Engineer: The surface our nanobody covers is a mostly helical patch, with a few loop residues, on a DUF4936 family protein from Bacillales.

The target sequence is: MLTVFIEYKLDTEKRSHALRLLTSMAGRMEAMGAHQYRLMEGLDQPGLFVETFEVETVQIYEEIKANRLADQDFCDCISGGAAKLHVWAFRPA

The starting nanobody is: EVQLVESGGGLVQPGGSLRLSCAASGFTFSVSLMSWVRQAPGKGLEWVATIYPRGGYTDYVDSVKGRFTISRDNAKKSLYLQMNSLRAEDTAVYYCAKGGFSKDNFLSRGQGTLVTVSS

Structure prediction before any mutation:
Amino acid sequence: MLTVFIEYKLDTEKRSHALRLLTSMAGRMEAMGAHQYRLMEGLDQPGLFVETFEVETVQIYEEIKANRLADQDFCDCISGGAAKLHVWAFRPA
Amino acid sequence: EVQLVESGGGLVQPGGSLRLSCAASGFTFSVSLMSWVRQAPGKGLEWVATIYPRGGYTDYVDSVKGRFTISRDNAKKSLYLQMNSLRAEDTAVYYCAKGGFSKDNFLSRGQGTLVTVSS
Repeated sequence: MLTVFIEYKLDTEKRSHALRLLTSMAGRMEAMGAHQYRLMEGLDQPGLFVETFEVETVQIYEEIKANRLADQDFCDCISGGAAKLHVWAFRPA
Repeated sequence: EVQLVESGGGLVQPGGSLRLSCAASGFTFSVSLMSWVRQAPGKGLEWVATIYPRGGYTDYVDSVKGRFTISRDNAKKSLYLQMNSLRAEDTAVYYCAKGGFSKDNFLSRGQGTLVTVSS
């Protein structure tokens, strides 16, 4: 079981559009094989978001990473674009 | 290596139906986004439909909504496109592709199957 984190800062002018796109993100990630999806915003850092979820395999993680980096409509809402969509996976230590 | 083999194309009259199939191998089909893309004579690639690996989530280009249905069978590693109410403008080579609808995702596609809609 891998834990995935997706971290980005939204462009302030595109925040509302990004939040509308995010309304379906839990369902889309679950349709990719994600479990226990959560979306969180930084307590002391407005506009900083973290999505977290669990996946069973590296192959699922890699497919999700590729899908998120290729989502141009969403990535255009990120301050700095797709290059600032940070996607990491962690295994238990 | 990714291998995708399309079949089921042919000549059909306007208003007719065809069902396309795609056999996949060389990757983990059951976790992959899969798409149909098409190329009309003298035109570039156009995204048609995408299906997610789980949960039945699908998306379609507006011009085919209500007429085309994308489906998959993960156990058979197969992707399908049911095309109903076909029109002359649907004439194209149809490709099975691994991935979503960005240009980078269209790099993994088969040789295609020709659909001709003509009276």

Analyst: Numbering runs sequentially along each chain. Structures and binding changes alike are computed, not measured, and each outcome reflects how a prediction model rates that variant's interface.

Engineer: The first candidate changes the binder's leucine 33 to glycine in CDR1, plus arginine 54 to methionine and tyrosine 57 to glutamine in CDR2. What happens?

Analyst: Leu33 rests against target Met32 and Asn67, Arg54 shares a backbone hydrogen bond with target Ala31, and Tyr57 covers target Arg28 and Ala31. The set is predicted to diminish binding sharply, leaving no reliable pose. Lost packing may contribute, but no edit is isolated.

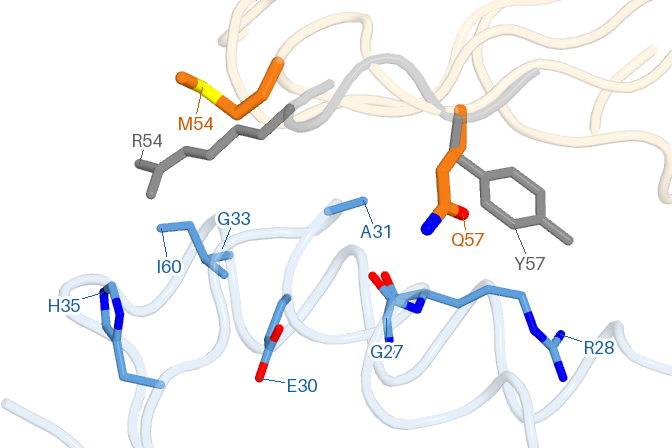
Arginine 54 to methionine and tyrosine 57 to glutamine are overlaid on the earlier pose near target Arg28 and Ala31, with old side chains gray, new ones orange and target residues blue. Dashes in these pictures mark polar contacts in a single prediction; the description keeps to bonds found in a majority of the models.

Engineer: What about tyrosine 52 to histidine, proline 53 to valine and glycine 55 to phenylalanine, all in CDR2?

Analyst: Tyr52 lies across target Arg28, Ala31 and Met32; Pro53 meets that methionine, and Gly55 grazes the alanine. This is computed to be strongly unfavorable. The binder cannot be placed confidently, perhaps because replacing proline and glycine reshapes the loop.

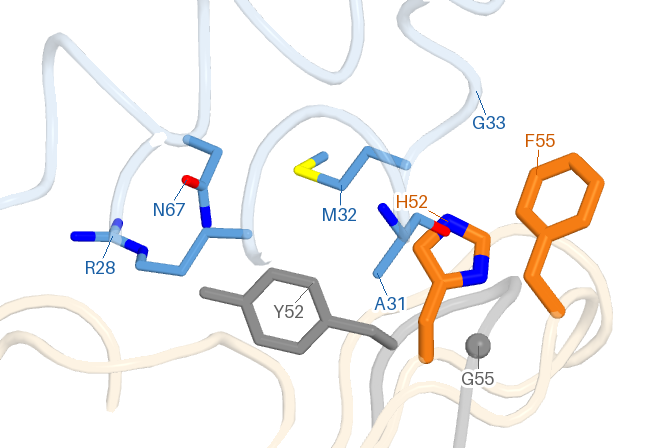
Tyrosine 52 to histidine and glycine 55 to phenylalanine appear near target Arg28, Ala31 and Met32.

Engineer: And leucine 33 to phenylalanine, tyrosine 57 to threonine and, in CDR3, lysine 103 to arginine?

Analyst: Leu33 touches target Met32 and Asn67, Tyr57 touches target Arg28 and Ala31, and Lys103 has no consistent partner. The edits are predicted to diminish binding greatly, with no dependable pose. A rigid ring may fit poorly in leucine's space, or threonine may be too short.

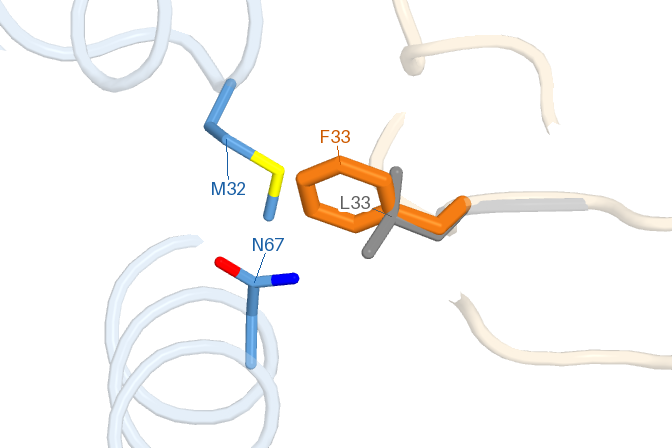
Leucine 33 to phenylalanine is overlaid on the earlier pose beside target Met32 and Asn67.

Engineer: Suppose we take leucine 33 to tyrosine, arginine 54 to tyrosine and serine 102 to methionine?

Analyst: Leu33 sits on target Met32, Arg54 against target Ala31 and Gly33, and Ser102 in CDR3 brushes target Ala70. The combination is computed to be highly unfavorable. No clear pose emerges, so crowding by the rings is only a guess.

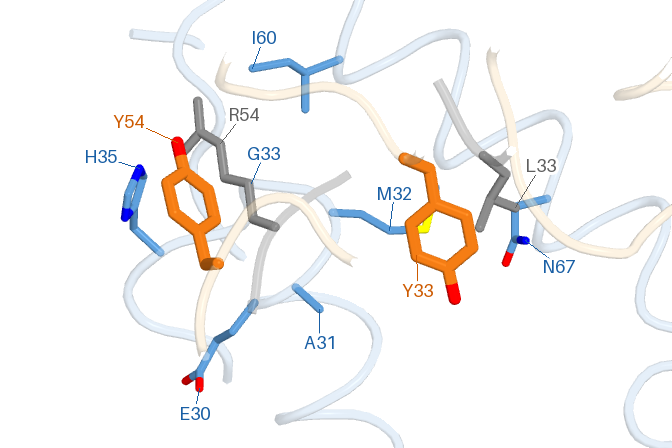
Arginine 54 to tyrosine and leucine 33 to tyrosine appear with target Ala31, Met32, Gly33 and Asn67.

Engineer: How does tyrosine 57 to arginine fare alone?

Analyst: The tyrosine leans on target Arg28 and Ala31. Its replacement is predicted to boost binding, and this becomes the running best. Arg57 keeps both contacts, while binder Tyr52 gains a hydrogen bond to target Arg28. Two arginines might be expected to repel, but a long, flexible side chain may pack while holding its charge away, letting Tyr52 settle.

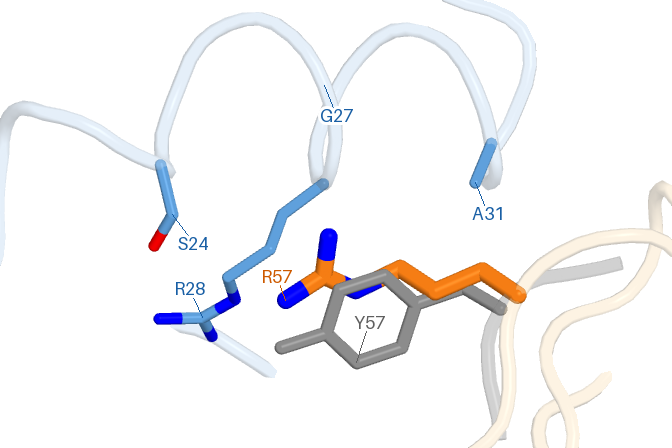
Tyrosine 57 to arginine is shown beside target Arg28 and Ala31.

Engineer: From there, what does arginine 57 to alanine do?

Analyst: Arg57 spans target Arg28 and Ala31. Shortening it is computed to be unfavorable, so arginine stays. Alanine only skims target Ala31, which suggests that this position needs enough reach to meet target Arg28.

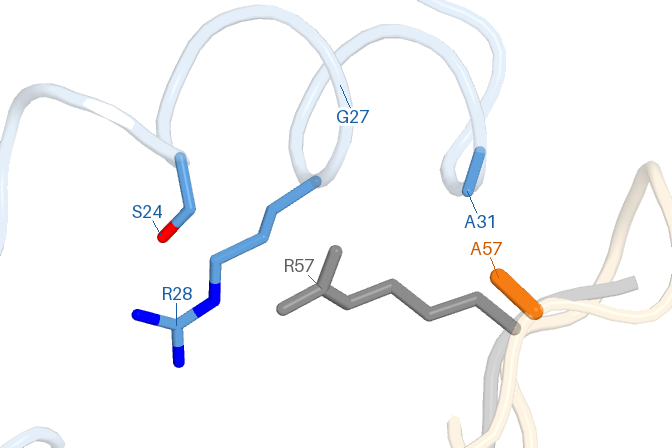
Arginine 57 to alanine is shown beside target Arg28 and Ala31.

Engineer: What of valine 31 to asparagine, tyrosine 52 to tryptophan and arginine 57 to aspartate?

Analyst: Val31 in CDR1 contacts target Ile60 and Glu63, while Tyr52 and Arg57 share target Arg28 and Ala31. This candidate is predicted to diminish binding severely and has no trustworthy pose. Aspartate might seem suited to the target's arginine, but any attraction may be outweighed by losing valine's nonpolar contact and tyrosine's hydrogen bond.

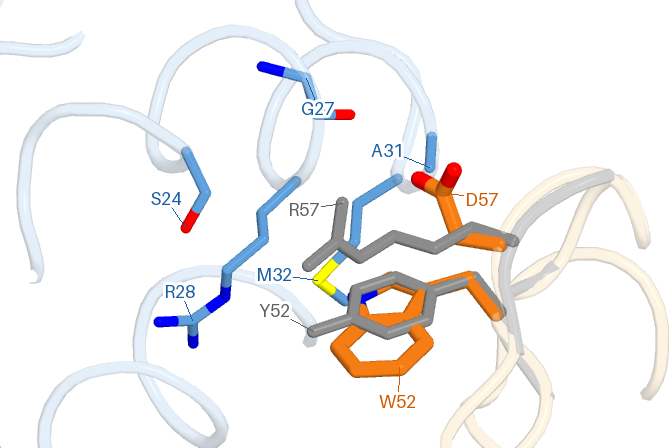
Tyrosine 52 to tryptophan and arginine 57 to aspartate are overlaid on the earlier pose near target Arg28, Ala31 and Met32.

Engineer: And phenylalanine 101 to aspartate, in CDR3?

Analyst: Phe101 has no persistent contact with the target. The edit is computed to be very unfavorable, and the pose becomes uncertain. Contacts don't explain this; the ring may support the loop's shape, or a charge may be poorly tolerated here.

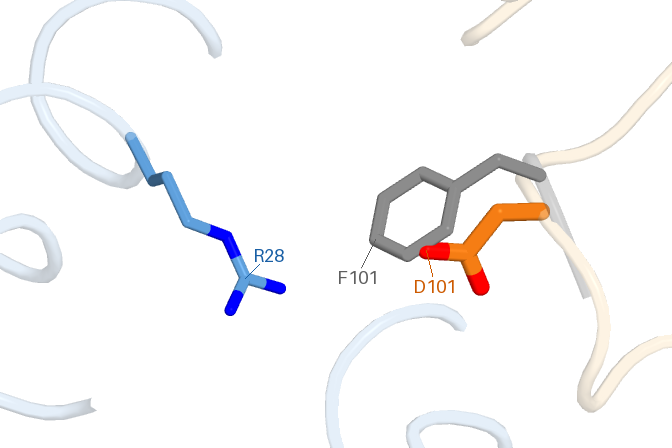
Phenylalanine 101 to aspartate is overlaid on the earlier pose near target Arg28.

Engineer: How about serine 32 to histidine, tyrosine 52 to glutamate and serine 102 to phenylalanine?

Analyst: Ser32 in CDR1 grazes target Glu63, Ser102 grazes target Ala70, and Tyr52 hydrogen bonds to target Arg28. Together the edits are predicted to diminish binding steeply, with no settled placement. Glutamate probably cannot replace the ring's packing over target Ala31 and Met32, though either enlarged serine position could also matter.

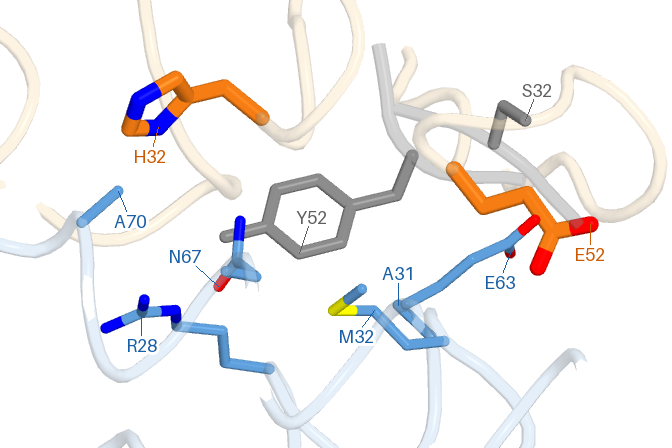
Tyrosine 52 to glutamate and serine 32 to histidine appear with target Arg28, Met32 and Glu63.

Engineer: What does leucine 33 to tyrosine do by itself?

Analyst: Leu33 nestles against target Met32 and Asn67. The swap is computed to be strongly unfavorable, and no convincing pose remains. This isolates position 33, suggesting that leucine's branched, nonpolar shape suits the methionine better than a large ring does.

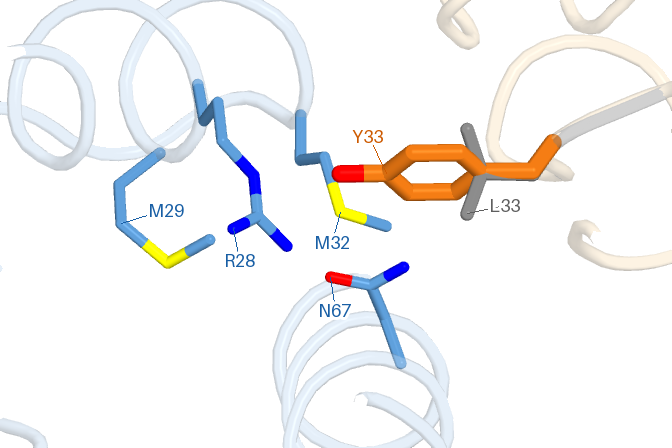
Leucine 33 to tyrosine is overlaid on the earlier pose beside target Met32 and Asn67.

Engineer: And leucine 33 to arginine with arginine 57 to tyrosine and serine 102 to tyrosine?

Analyst: Their current partners include target Met32, Arg28 and Ala70, respectively. The trio is predicted to diminish binding greatly, leaving the pose unresolved. It undoes the earlier gain at position 57, and a charge beside the target's methionine is plausibly costly.

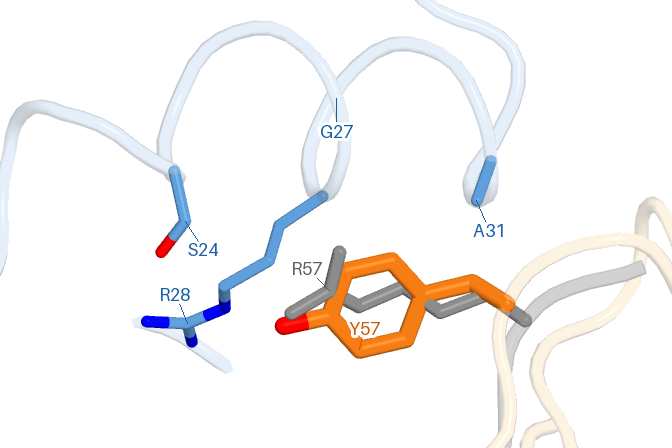
Arginine 57 to tyrosine is shown near target Arg28 and Ala31.

Engineer: What follows from valine 31 to glycine, asparagine 105 to arginine and leucine 107 to tyrosine?

Analyst: Val31 meets target Ile60 and Glu63. In CDR3, Asn105 brushes target Ala70 and Leu107 has no regular partner. The result is computed to be highly unfavorable, without a reliable pose. Glycine would give up valine's packing, although the CDR3 edits may share the responsibility.

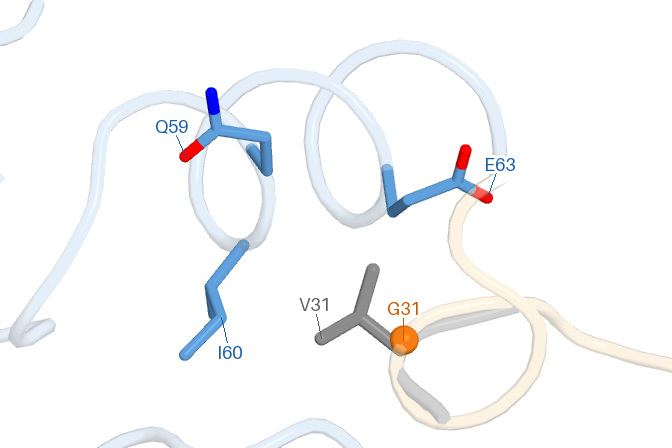
Valine 31 to glycine is overlaid on the earlier pose beside target Gln59, Ile60 and Glu63.

Engineer: What about phenylalanine 101 to glutamate?

Analyst: Phe101 again starts without a stable target contact. Glutamate is predicted to diminish binding sharply, and the binder's placement is unclear. Both acids behave alike, so the cause is probably the lost ring or the added charge.

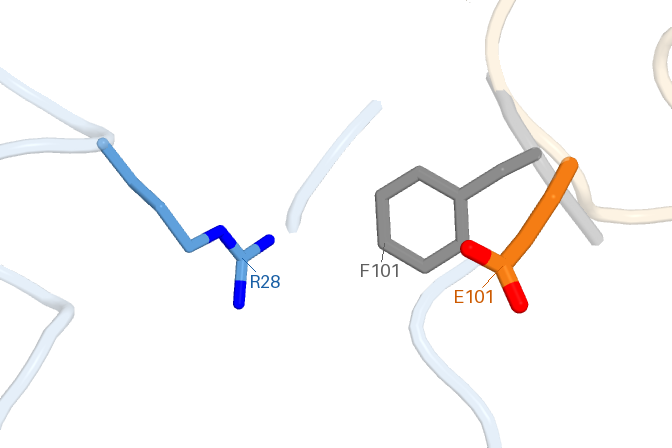
Phenylalanine 101 to glutamate is overlaid on the earlier pose near target Arg28.

Engineer: How about glycine 55 to lysine, glycine 100 to valine and asparagine 105 to glutamine?

Analyst: Neither glycine holds a steady contact in the running best, and Asn105 just reaches target Ala70. This candidate is computed to be favorable, so all three edits join Arg57 in the running best. Lys55 lies against target Glu30 and Ala31, Val100 in CDR3 grazes target Asn67, and Gln105 has no consistent partner. Lysine may add packing and a complementary charge near the glutamate, but its share cannot be separated.

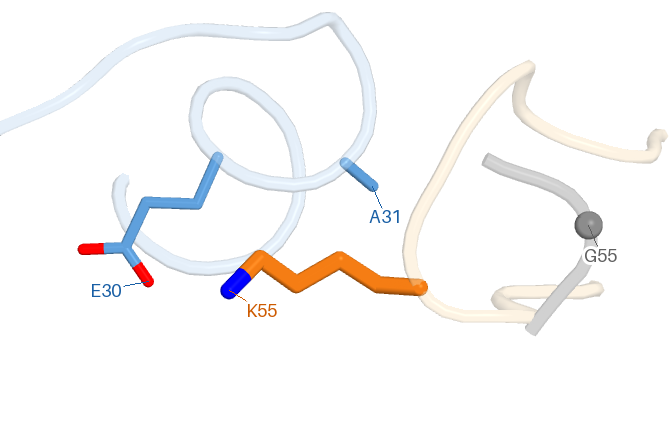
Glycine 55 to lysine appears beside target Glu30 and Ala31, with the old binder overlaid on the new pose.

Engineer: And arginine 54 to lysine, arginine 57 to isoleucine and aspartate 104 to asparagine?

Analyst: Arg54 bonds to the backbone of target Ala31, Arg57 covers target Arg28 and Ala31, and Asp104 in CDR3 skims target Gln72. The edits are predicted to diminish binding heavily. Lys54 preserves the old contacts, but Ile57 loses target Arg28, Lys55 loses its packing on target Ala31, and Asn104 has no steady partner. Binder Phe101 newly meets target Arg28, Met29 and Met32, apparently without compensating. Reduced reach at position 57 would fit the alanine result, though it isn't isolated here.

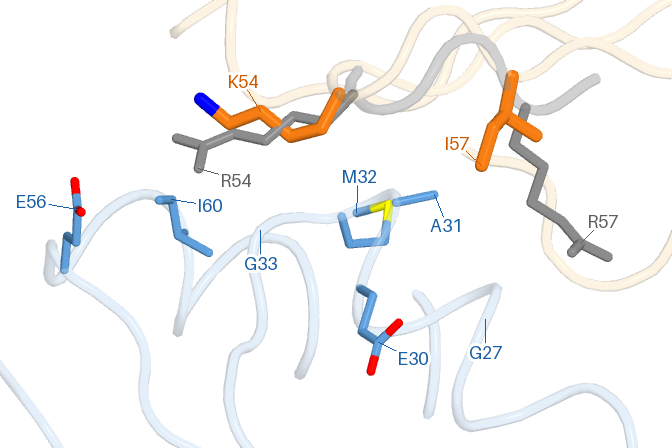
Arginine 54 to lysine and arginine 57 to isoleucine appear near target Glu30, Ala31 and Gly33.

Engineer: What does lysine 98 to histidine do?

Analyst: Lys98 in CDR3 forms a salt bridge with target Glu63. Predicted binding is essentially unchanged, so the running best keeps lysine. His98 hydrogen bonds to that glutamate, binder Leu33 gains a backbone hydrogen bond to it, and binder Gln105 packs and hydrogen bonds with target Gln72. These may offset the lost salt bridge.

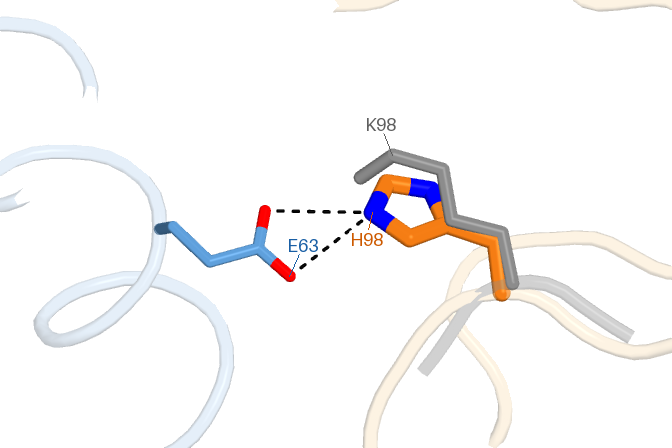
Lysine 98 to histidine is shown beside target Glu63.

Engineer: Which design is best overall?

Analyst: The one carrying tyrosine 57 to arginine, glycine 55 to lysine, glycine 100 to valine and asparagine 105 to glutamine. Together these are predicted to boost binding greatly over the start, with moderate confidence in the modelled interface.

Its sequence is: EVQLVESGGGLVQPGGSLRLSCAASGFTFSVSLMSWVRQAPGKGLEWVATIYPRKGRTDYVDSVKGRFTISRDNAKKSLYLQMNSLRAEDTAVYYCAKGVFSKDQFLSRGQGTLVTVSS

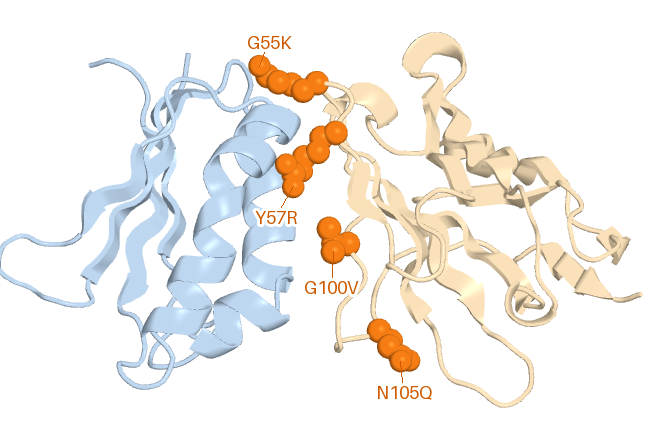
The whole final complex shows the target in pale blue and the binder in pale orange, with side chains that differ from the start as orange spheres.

Engineer: So what does this target want from a binder?

Analyst: The predictions favor a CDR2 that covers target Arg28, Ala31 and Met32, using Tyr52 for packing and a hydrogen bond, Pro53 for packing, the backbone at position 54, and a long arginine at 57. Lys55 beside target Glu30 is favored in company with Val100 and Gln105. In CDR1, nonpolar Val31 and Leu33 meet target Ile60 and Met32, respectively. In CDR3, either lysine or histidine at 98 can partner target Glu63, and Lys103 makes a backbone hydrogen bond with target Gln72.

The predictions argue against tyrosine at binder position 33, alanine at 57 and acids at 101, even though Phe101 lacks a steady contact in the best design. Replacing Val31 or Tyr52 also looks risky, although that evidence comes only from combined edits.